Researcher: The target is a helix-turn-helix domain protein from Bacteroidota: MIRDSDKITLKQLGGRIKVLRLAKKLTFRKMALRCNVDFSDIQKIESGKVNITVITLIELAKALEVEPMELLNFNES

The starting antibody Fv, with its heavy chain (HC) and light chain (LC) each numbered sequentially, is: VH: EVQLQQSGAELVKPGASVKLSCKASGYTFTDDFMHWVKQRPGRGLEWIGRIDPLLDEAKYNLKFKSKATLTVDKPSSTAYMQLSSLTSEDSAVYYCARGSDELYNAMDYWGQGTTLTVSS VL: QAVVTQESALTTSPGETVTLTCRSSTGAVLDDYNVNWVQEKPRHLFTGLIGGDNNRVPGVPARFSGSLIGNKAALTITGAQTEDEAIYFCALDTGSAVVFGGGTKLTVL

Folding the sequences together gives this model.
Amino acid sequence: MIRDSDKITLKQLGGRIKVLRLAKKLTFRKMALRCNVDFSDIQKIESGKVNITVITLIELAKALEVEPMELLNFNES
Amino acid sequence: EVQLQQSGAELVKPGASVKLSCKASGYTFTDDFMHWVKQRPGRGLEWIGRIDPLLDEAKYNLKFKSKATLTVDKPSSTAYMQLSSLTSEDSAVYYCARGSDELYNAMDYWGQGTTLTVSS
Amino acid sequence: QAVVTQESALTTSPGETVTLTCRSSTGAVLDDYNVNWVQEKPRHLFTGLIGGDNNRVPGVPARFSGSLIGNKAALTITGAQTEDEAIYFCALDTGSAVVFGGGTKLTVL
Repeated sequence: MIRDSDKITLKQLGGRIKVLRLAKKLTFRKMALRCNVDFSDIQKIESGKVNITVITLIELAKALEVEPMELLNFNES
Repeated sequence: EVQLQQSGAELVKPGASVKLSCKASGYTFTDDFMHWVKQRPGRGLEWIGRIDPLLDEAKYNLKFKSKATLTVDKPSSTAYMQLSSLTSEDSAVYYCARGSDELYNAMDYWGQGTTLTVSS
Repeated sequence: QAVVTQESALTTSPGETVTLTCRSSTGAVLDDYNVNWVQEKPRHLFTGLIGGDNNRVPGVPARFSGSLIGNKAALTITGAQTEDEAIYFCALDTGSAVVFGGGTKLTVL
């Protein structure tokens, strides 16, 4: 179950992933070719609709060619 | 600048097949999906399916899985929908619509529609 | 399978704010779908308005906004214009299937 406060965090994660994906000029489908995550799941993750596993986070980091910690770097001002 | 140009109206007999086309321009054809949608008068819209031109992979509404076949020709940036075993229930206007990858598969640009009439 | 419900008709006036809603019979619209909004004008002129719940298609006027309110998706027109008179469809996309609502006829008087 995703609480309202958790939805804010998931949207922040999605926003960070979007910034990194667009910096590499990747479509969702091209990003999915780089990892073991389906393109529609990546879309849902960017939309903040999915509480992902640590394994999924690592897969996304591989696709974006960053360390997993970079995906969680969304509270820095 | 994105344009989807659909083939002209078709008049066909029951039991036949027809292949409708949708030529895309103004964007990289393989970057986005192509949806197909059916509209009958007063009946709203029905999603038929979509095709991913990058992977040549289609998903179908279960209602249309045995009716419609979606294909693409990448060199001509053209999507096709074949409808088989036509009946009067297939008389409708059919649209292609681009499924924008950036907009989460939203149907942002639509073709002008192709009217299909199935009559004896 | 899922039935997507929209108001059949709404009437507003120029300058007023109007909200169109969209929900699924399954009740899990927010968690299972990306919501799209499409406008149909006379002579079958379809244009996309909103994708991914709240992202405007480039070129769509800023008065159109998408949101999720409770277990419903909403399209809000802030300061309706006479040219906004049209039929508005929501489309719920799971990634593997898309289901259209029945459409809302918006009249602007």

Modeller: All structures and binding effects here are computed, and none has been tested experimentally.

Researcher: Does mutating HC Thr30 to Asp and HC Asp32 to Glu, both in CDR-H1, disrupt association with the target?

Modeller: No, association is predicted to improve. The starting antibody has no reliable placement on the target, but this design settles with HC Asp30 making a backbone hydrogen bond to target Arg29, and HC Glu32 grazing the same arginine. Added negative charge plausibly suits this basic patch, though neither mutation can be credited alone. This becomes the current lead.

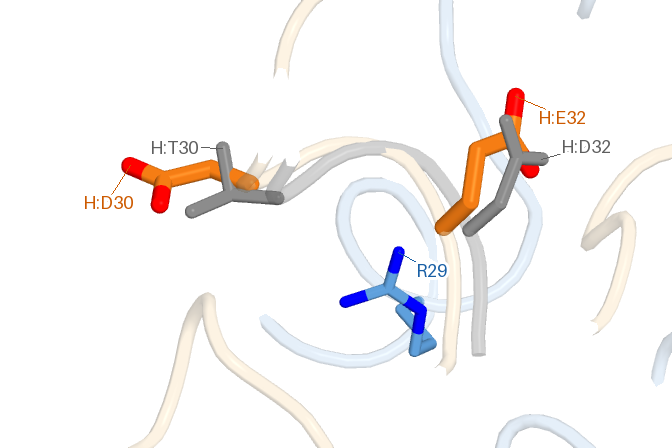
HC Thr30 to Asp and HC Asp32 to Glu, with old side chains in gray, new ones in orange and target Arg29 in blue. These views use one predicted model apiece and draw its polar contacts as dashes; only those that persist from model to model count as bonds in the text.

Researcher: Is a design with HC Glu32 to Asp and, in CDR-H3, HC Asp101 to Trp stronger or weaker than the current lead?

Modeller: Much weaker, by prediction. HC Asp101 rests against target Thr27 and Phe28, hydrogen bonds to the backbone of target Phe28 and Arg29, and forms a salt bridge with that arginine. Bulky, neutral tryptophan is unlikely to replace those bonds, and the antibody loses its defined position. The reversal at HC position 32 may also contribute.

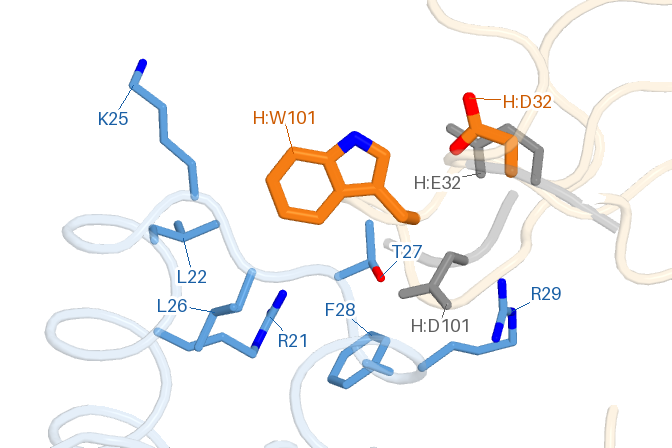
HC Asp101 to Trp and HC Glu32 to Asp, with target residues including Thr27, Phe28 and Arg29.

Researcher: What do HC Asp52 to Ser, in CDR-H2, and HC Asp101 to Glu mean for target engagement?

Modeller: Far weaker engagement is expected, with no dependable bound arrangement. Both aspartates form salt bridges with target Arg29. Serine removes one charge and glutamate extends the other on a longer side chain, so either could upset the grip on that arginine.

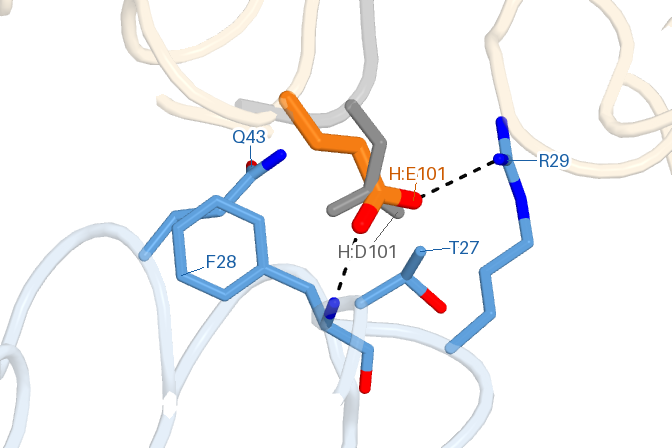
HC Asp101 to Glu, with target Thr27, Phe28, Arg29 and Gln43.

Researcher: True or false: HC Tyr104 to Lys, in CDR-H3, weakens binding.

Modeller: False, predicted binding strengthens. The tyrosine lies against target Phe28 and Gln43. Lysine keeps the Gln43 contact and hydrogen bonds to target Ser47, although it sits near the like charge of target Lys49.

Elsewhere, HC Asp30 gains a salt bridge to target Lys30, HC Glu102 gains one to target Lys18, and HC Asp31 meets target Thr27. These gains seem to outweigh the hydrogen bonds that LC Tyr33 and LC Asn34 lose with target Lys49. The mutation joins the current lead.

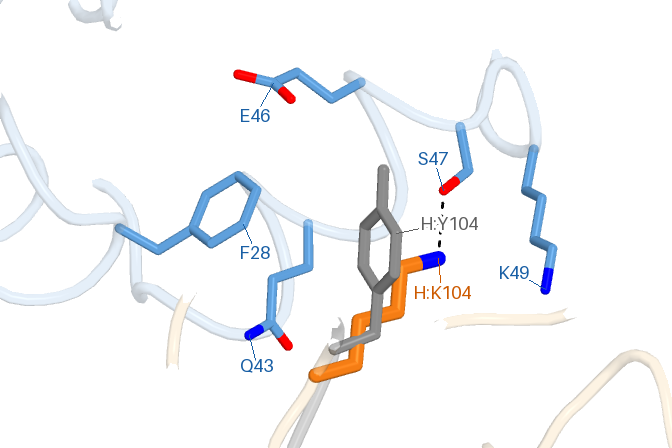
HC Tyr104 to Lys, with target Phe28, Gln43, Glu46, Ser47 and Lys49.

Researcher: Is binding better after HC Glu57 to Ser, in CDR-H2, or not?

Modeller: Not better; it is about the same in the prediction. Neither side chain keeps a lasting contact with the target, which probably explains the indifference. The current lead retains glutamate.

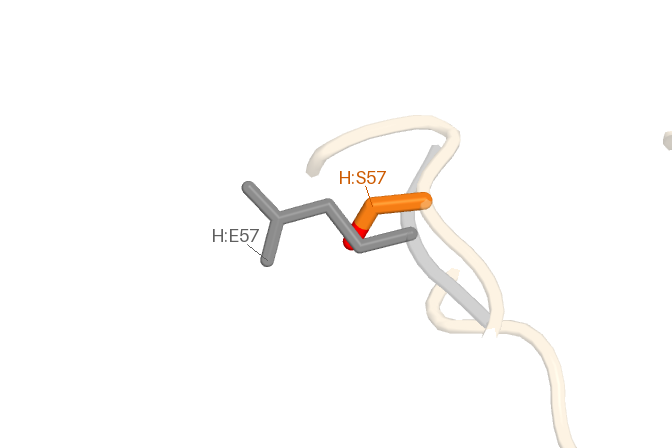
HC Glu57 to Ser, with no target residue near enough to show.

Researcher: Will HC Glu32 to Phe and HC Phe33 to Gln, in CDR-H1, let the antibody engage more strongly?

Modeller: No, it is predicted to engage less strongly. HC position 32 only grazes target Arg29 either way. HC Phe33 nestles against target Arg29 and Phe39, whereas glutamine merely brushes the arginine. The salt bridges from HC Asp30 to target Lys30 and HC Glu102 to target Lys18 also vanish, as does the bond from HC Asp101 to the target Arg29 backbone. Those wider losses may explain the decline, but cannot be assigned to either mutation.

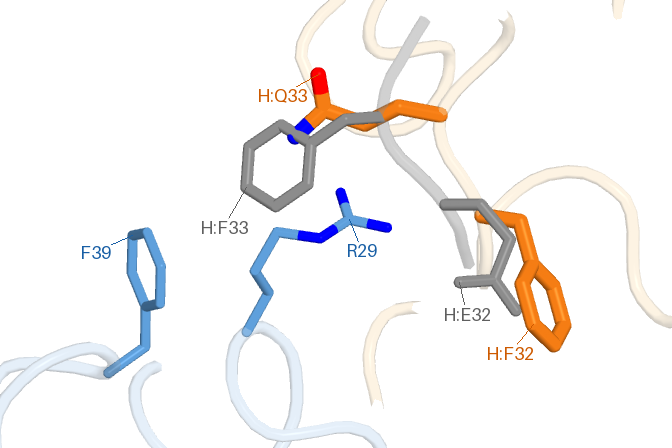
HC Phe33 to Gln and HC Glu32 to Phe, with target Arg29 and Phe39.

Researcher: Does combining HC Asp52 to Trp with HC Glu102 to Val disrupt association?

Modeller: Yes, severely, according to the prediction, and no convincing complex forms. HC Asp52 pairs with target Arg29, while HC Glu102 in CDR-H3 pairs with target Lys18 and Arg21. Valine would relieve any repulsion from nearby target Glu46, but neither hydrophobic replacement can make salt bridges, which is probably the greater cost.

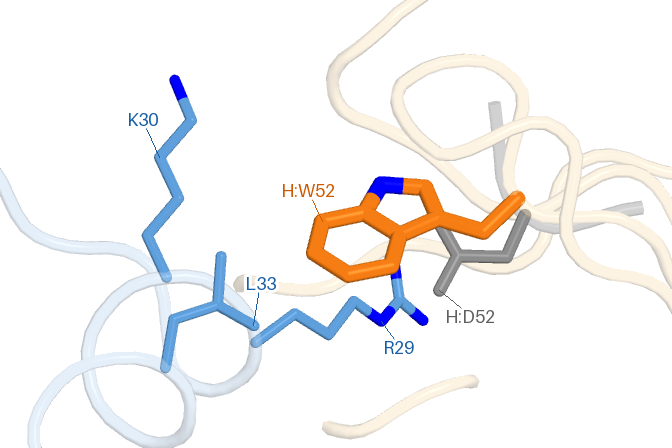
HC Asp52 to Trp, with target Arg29, Lys30 and Leu33.

Researcher: Which describes HC Asp30 to Tyr with HC Leu55 to Trp: a stronger binder than the current lead, or a weaker one?

Modeller: A much weaker one, as modelled. In CDR-H2, tryptophan makes fuller contact with target Leu33 than leucine does. Tyrosine keeps the backbone bond to target Arg29 but loses the salt bridge to target Lys30. HC Asp31 also parts from target Thr27, HC Leu54 from target Lys30, and HC Glu102 from target Lys18. The added packing apparently cannot compensate, even with LC Tyr33 bonding to target Lys49 again.

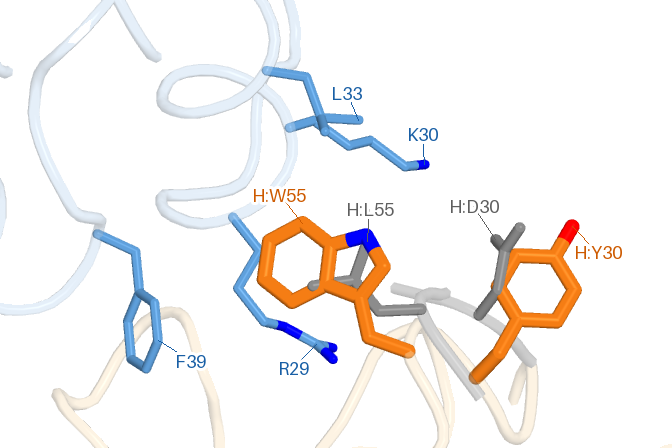
HC Asp30 to Tyr and HC Leu55 to Trp, with target Arg29, Lys30, Leu33 and Phe39.

Researcher: Predict the consequence of LC Ala97 to Thr, in CDR-L3.

Modeller: Essentially no change in engagement is expected. Neither residue touches the target consistently, so the new hydroxyl seems to have no partner there. Alanine stays.

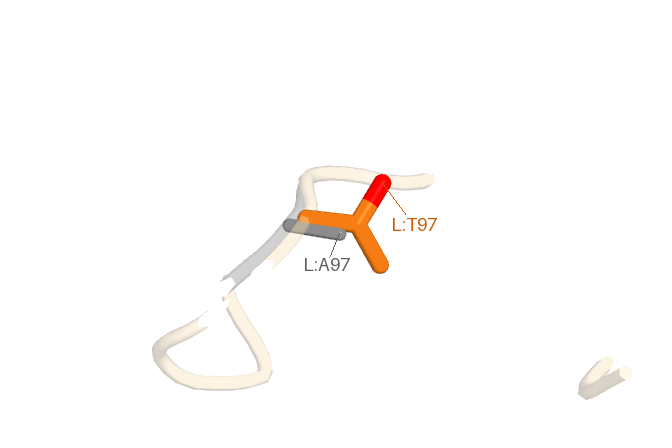
LC Ala97 to Thr, with no target residue close enough to appear.

Researcher: True or false: HC Asp101 to Thr on its own makes a weaker binder.

Modeller: True, predicted binding falls sharply, and the antibody has no settled position. Threonine is small and polar, but its hydroxyl probably cannot replace a carboxylate that both accepts hydrogen bonds from the target backbone and pairs with target Arg29.

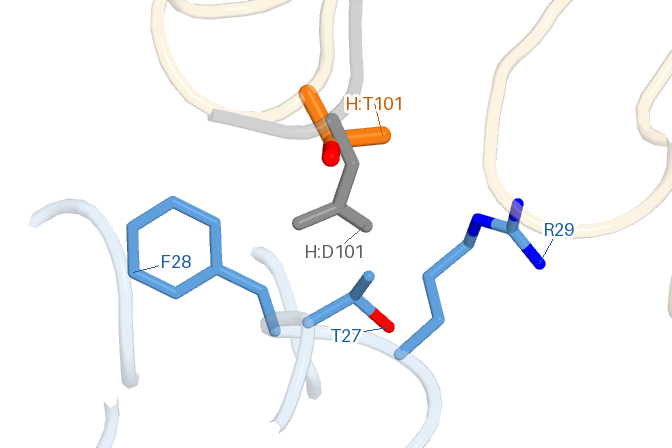
HC Asp101 to Thr, with target Thr27, Phe28 and Arg29.

Researcher: Is binding better after HC Phe33 to Glu and HC Leu54 to Lys?

Modeller: No, it is predicted to be far worse, with no reliable docking. HC Phe33 lies against target Arg29 and Phe39, and HC Leu54 in CDR-H2 against target Arg29 and Lys30. Both hydrophobic side chains become charged, and the lysine could be repelled by those basic neighbours, though its effect is not isolated.

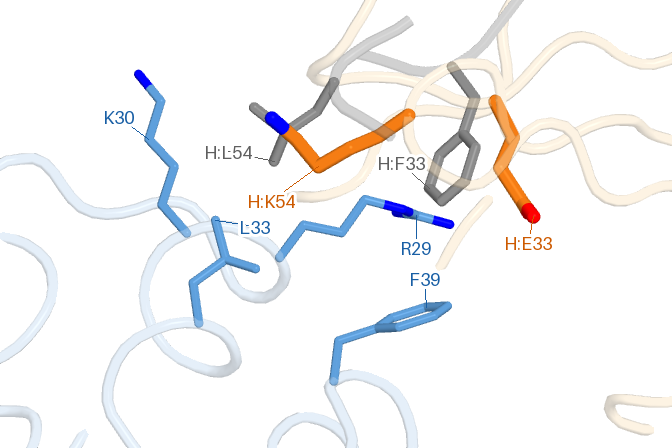
HC Leu54 to Lys and HC Phe33 to Glu, with target Arg29, Lys30, Leu33 and Phe39.

Researcher: Will HC Asp101 to His let the antibody engage more strongly?

Modeller: No, much less strongly in the model, which cannot place it with confidence. Histidine can hydrogen bond, but it is larger and lacks the negative charge, so it likely fits poorly where aspartate meets target Phe28 and Arg29.

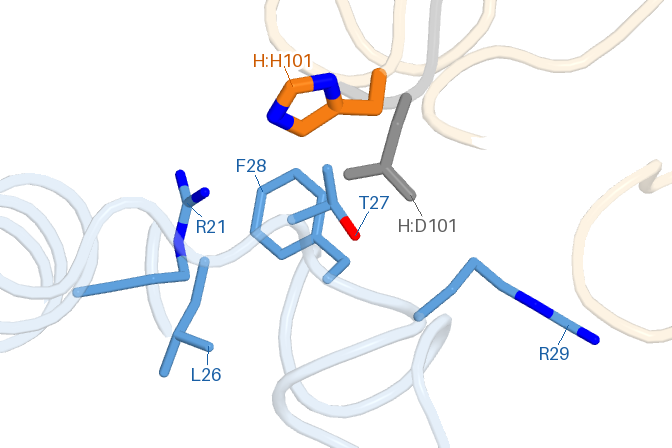
HC Asp101 to His, with target Arg21, Leu26, Thr27, Phe28 and Arg29.

Researcher: Does HC Asp31 to Ser, in CDR-H1, disrupt association?

Modeller: Yes, predicted association weakens. Serine keeps the backbone hydrogen bond to target Arg29 but gives up the contact with target Thr27 and the salt bridge to target Lys30. HC Asp30 and HC Leu54 also lose their hold on that lysine, and HC Glu102 on target Lys18. New contacts with target Phe28, Gln43 and Lys49 appear elsewhere, but serine seems too short to support this patch.

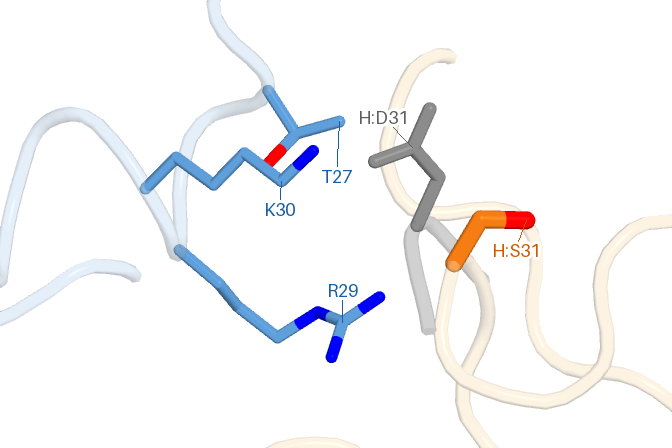
HC Asp31 to Ser, with target Thr27, Arg29 and Lys30.

Researcher: Does HC Asp31 to Asn give a stronger binder than the current lead, or a weaker one?

Modeller: A stronger one, by prediction. Asparagine preserves the contact with target Thr27 and the backbone bond to target Arg29, while a hydrogen bond to target Lys30 replaces the salt bridge. This suggests that aspartate's size and shape matter more here than its charge, although the contacts do not show why the amide is better. This design becomes the current lead.

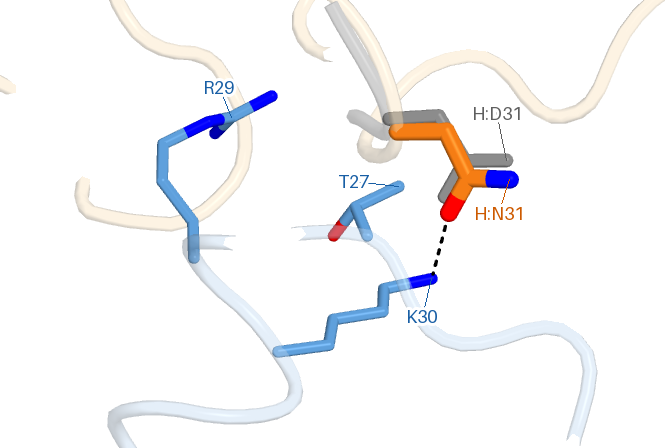
HC Asp31 to Asn, with target Thr27, Arg29 and Lys30.

Researcher: What should HC Asn31 to Glu do to engagement?

Modeller: It is expected to weaken it greatly. Glutamate keeps the contacts with target Thr27 and Arg29 and forms a salt bridge to target Lys30, but HC Asp30 and HC Leu54 lose their interactions with that lysine. The longer side chain may draw it away from them, so that a new salt bridge costs more than it brings.

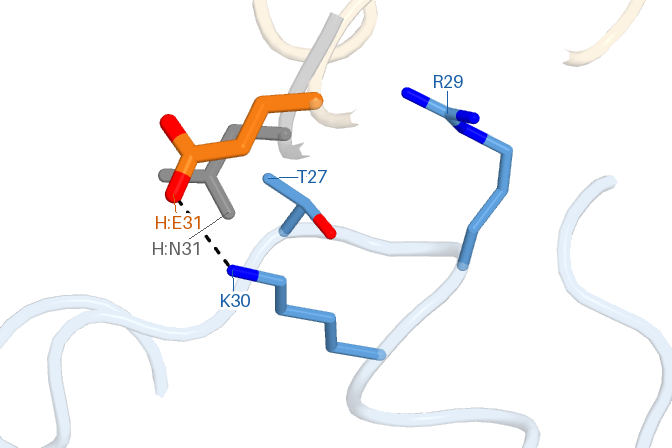
HC Asn31 to Glu, with target Thr27, Arg29 and Lys30.

Researcher: True or false: HC Asp101 to Val weakens binding.

Modeller: True, computed binding is far weaker, with no trustworthy placement. Valine's side chain can neither bond to the target backbone nor pair with target Arg29. Alongside threonine and histidine, it points to a need for aspartate's compact carboxylate.

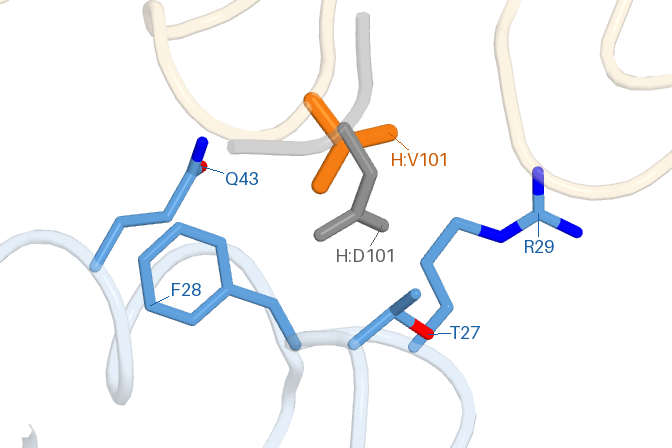
HC Asp101 to Val, with target Thr27, Phe28, Arg29 and Gln43.

Researcher: Is binding better after HC Phe33 to Thr and, in CDR-H3, HC Asn105 to Gly, or not?

Modeller: Better, yes, in the prediction, and both mutations are carried forward. Threonine loses the contact with target Phe39 and only skims target Arg29, while HC position 105 has no persistent contact before or after. The contacts do not explain the gain. Glycine might let the loop settle more easily, but either mutation could be responsible.

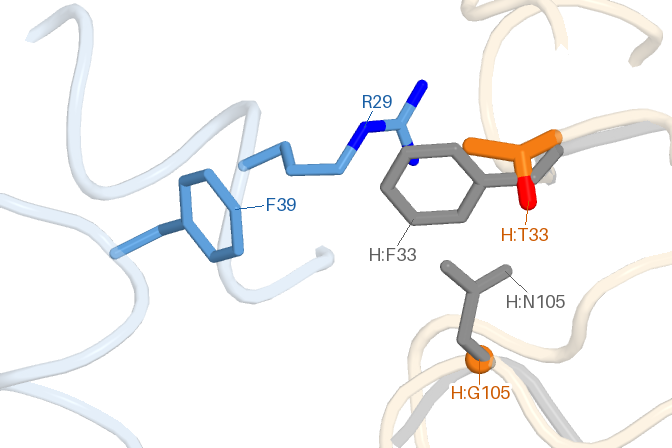
HC Phe33 to Thr and HC Asn105 to Gly, with target Arg29 and Phe39.

Researcher: Which design is best overall?

Modeller: The one combining Thr30 to Asp, Asp31 to Asn, Asp32 to Glu, Phe33 to Thr, Tyr104 to Lys and Asn105 to Gly, all in HC. It is predicted to bind far better than the start, with moderate confidence in the interface. Its sequence is: VH: EVQLQQSGAELVKPGASVKLSCKASGYTFDNETMHWVKQRPGRGLEWIGRIDPLLDEAKYNLKFKSKATLTVDKPSSTAYMQLSSLTSEDSAVYYCARGSDELKGAMDYWGQGTTLTVSS VL: QAVVTQESALTTSPGETVTLTCRSSTGAVLDDYNVNWVQEKPRHLFTGLIGGDNNRVPGVPARFSGSLIGNKAALTITGAQTEDEAIYFCALDTGSAVVFGGGTKLTVL

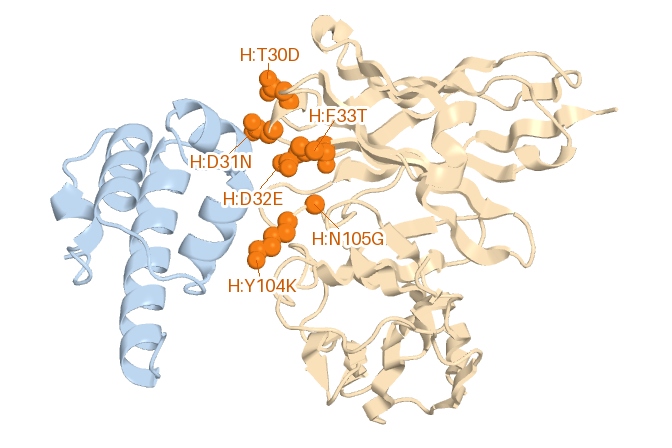
The final complex, with the target in pale blue, the antibody in pale orange and side chains that differ from the start as orange spheres.

Researcher: What does this target want from a binder?

Modeller: The predictions favor precisely placed acidic side chains facing its basic residues. The clearest case is HC Asp101, against target Arg29 and the adjoining backbone. They also favor HC Asp52 for target Arg29, HC Asp30 for target Lys30, HC Glu102 for target Lys18 and Arg21, and hydrophobic HC Leu54 across target Arg29, Lys30 and Leu33, though that evidence comes from paired mutations.

HC position 31 does best with asparagine, and HC position 104 does better with lysine than tyrosine beside target Gln43. LC Asp53, never mutated, adds a hydrogen bond to target Ser47 and a salt bridge to target Lys49.

The predictions argue against replacing HC Asp101, shortening or lengthening the side chain at HC position 31, and trading the acidic anchors for hydrophobic bulk. They show no benefit from the single changes at HC position 57 or LC position 97, which lack lasting contact with the target.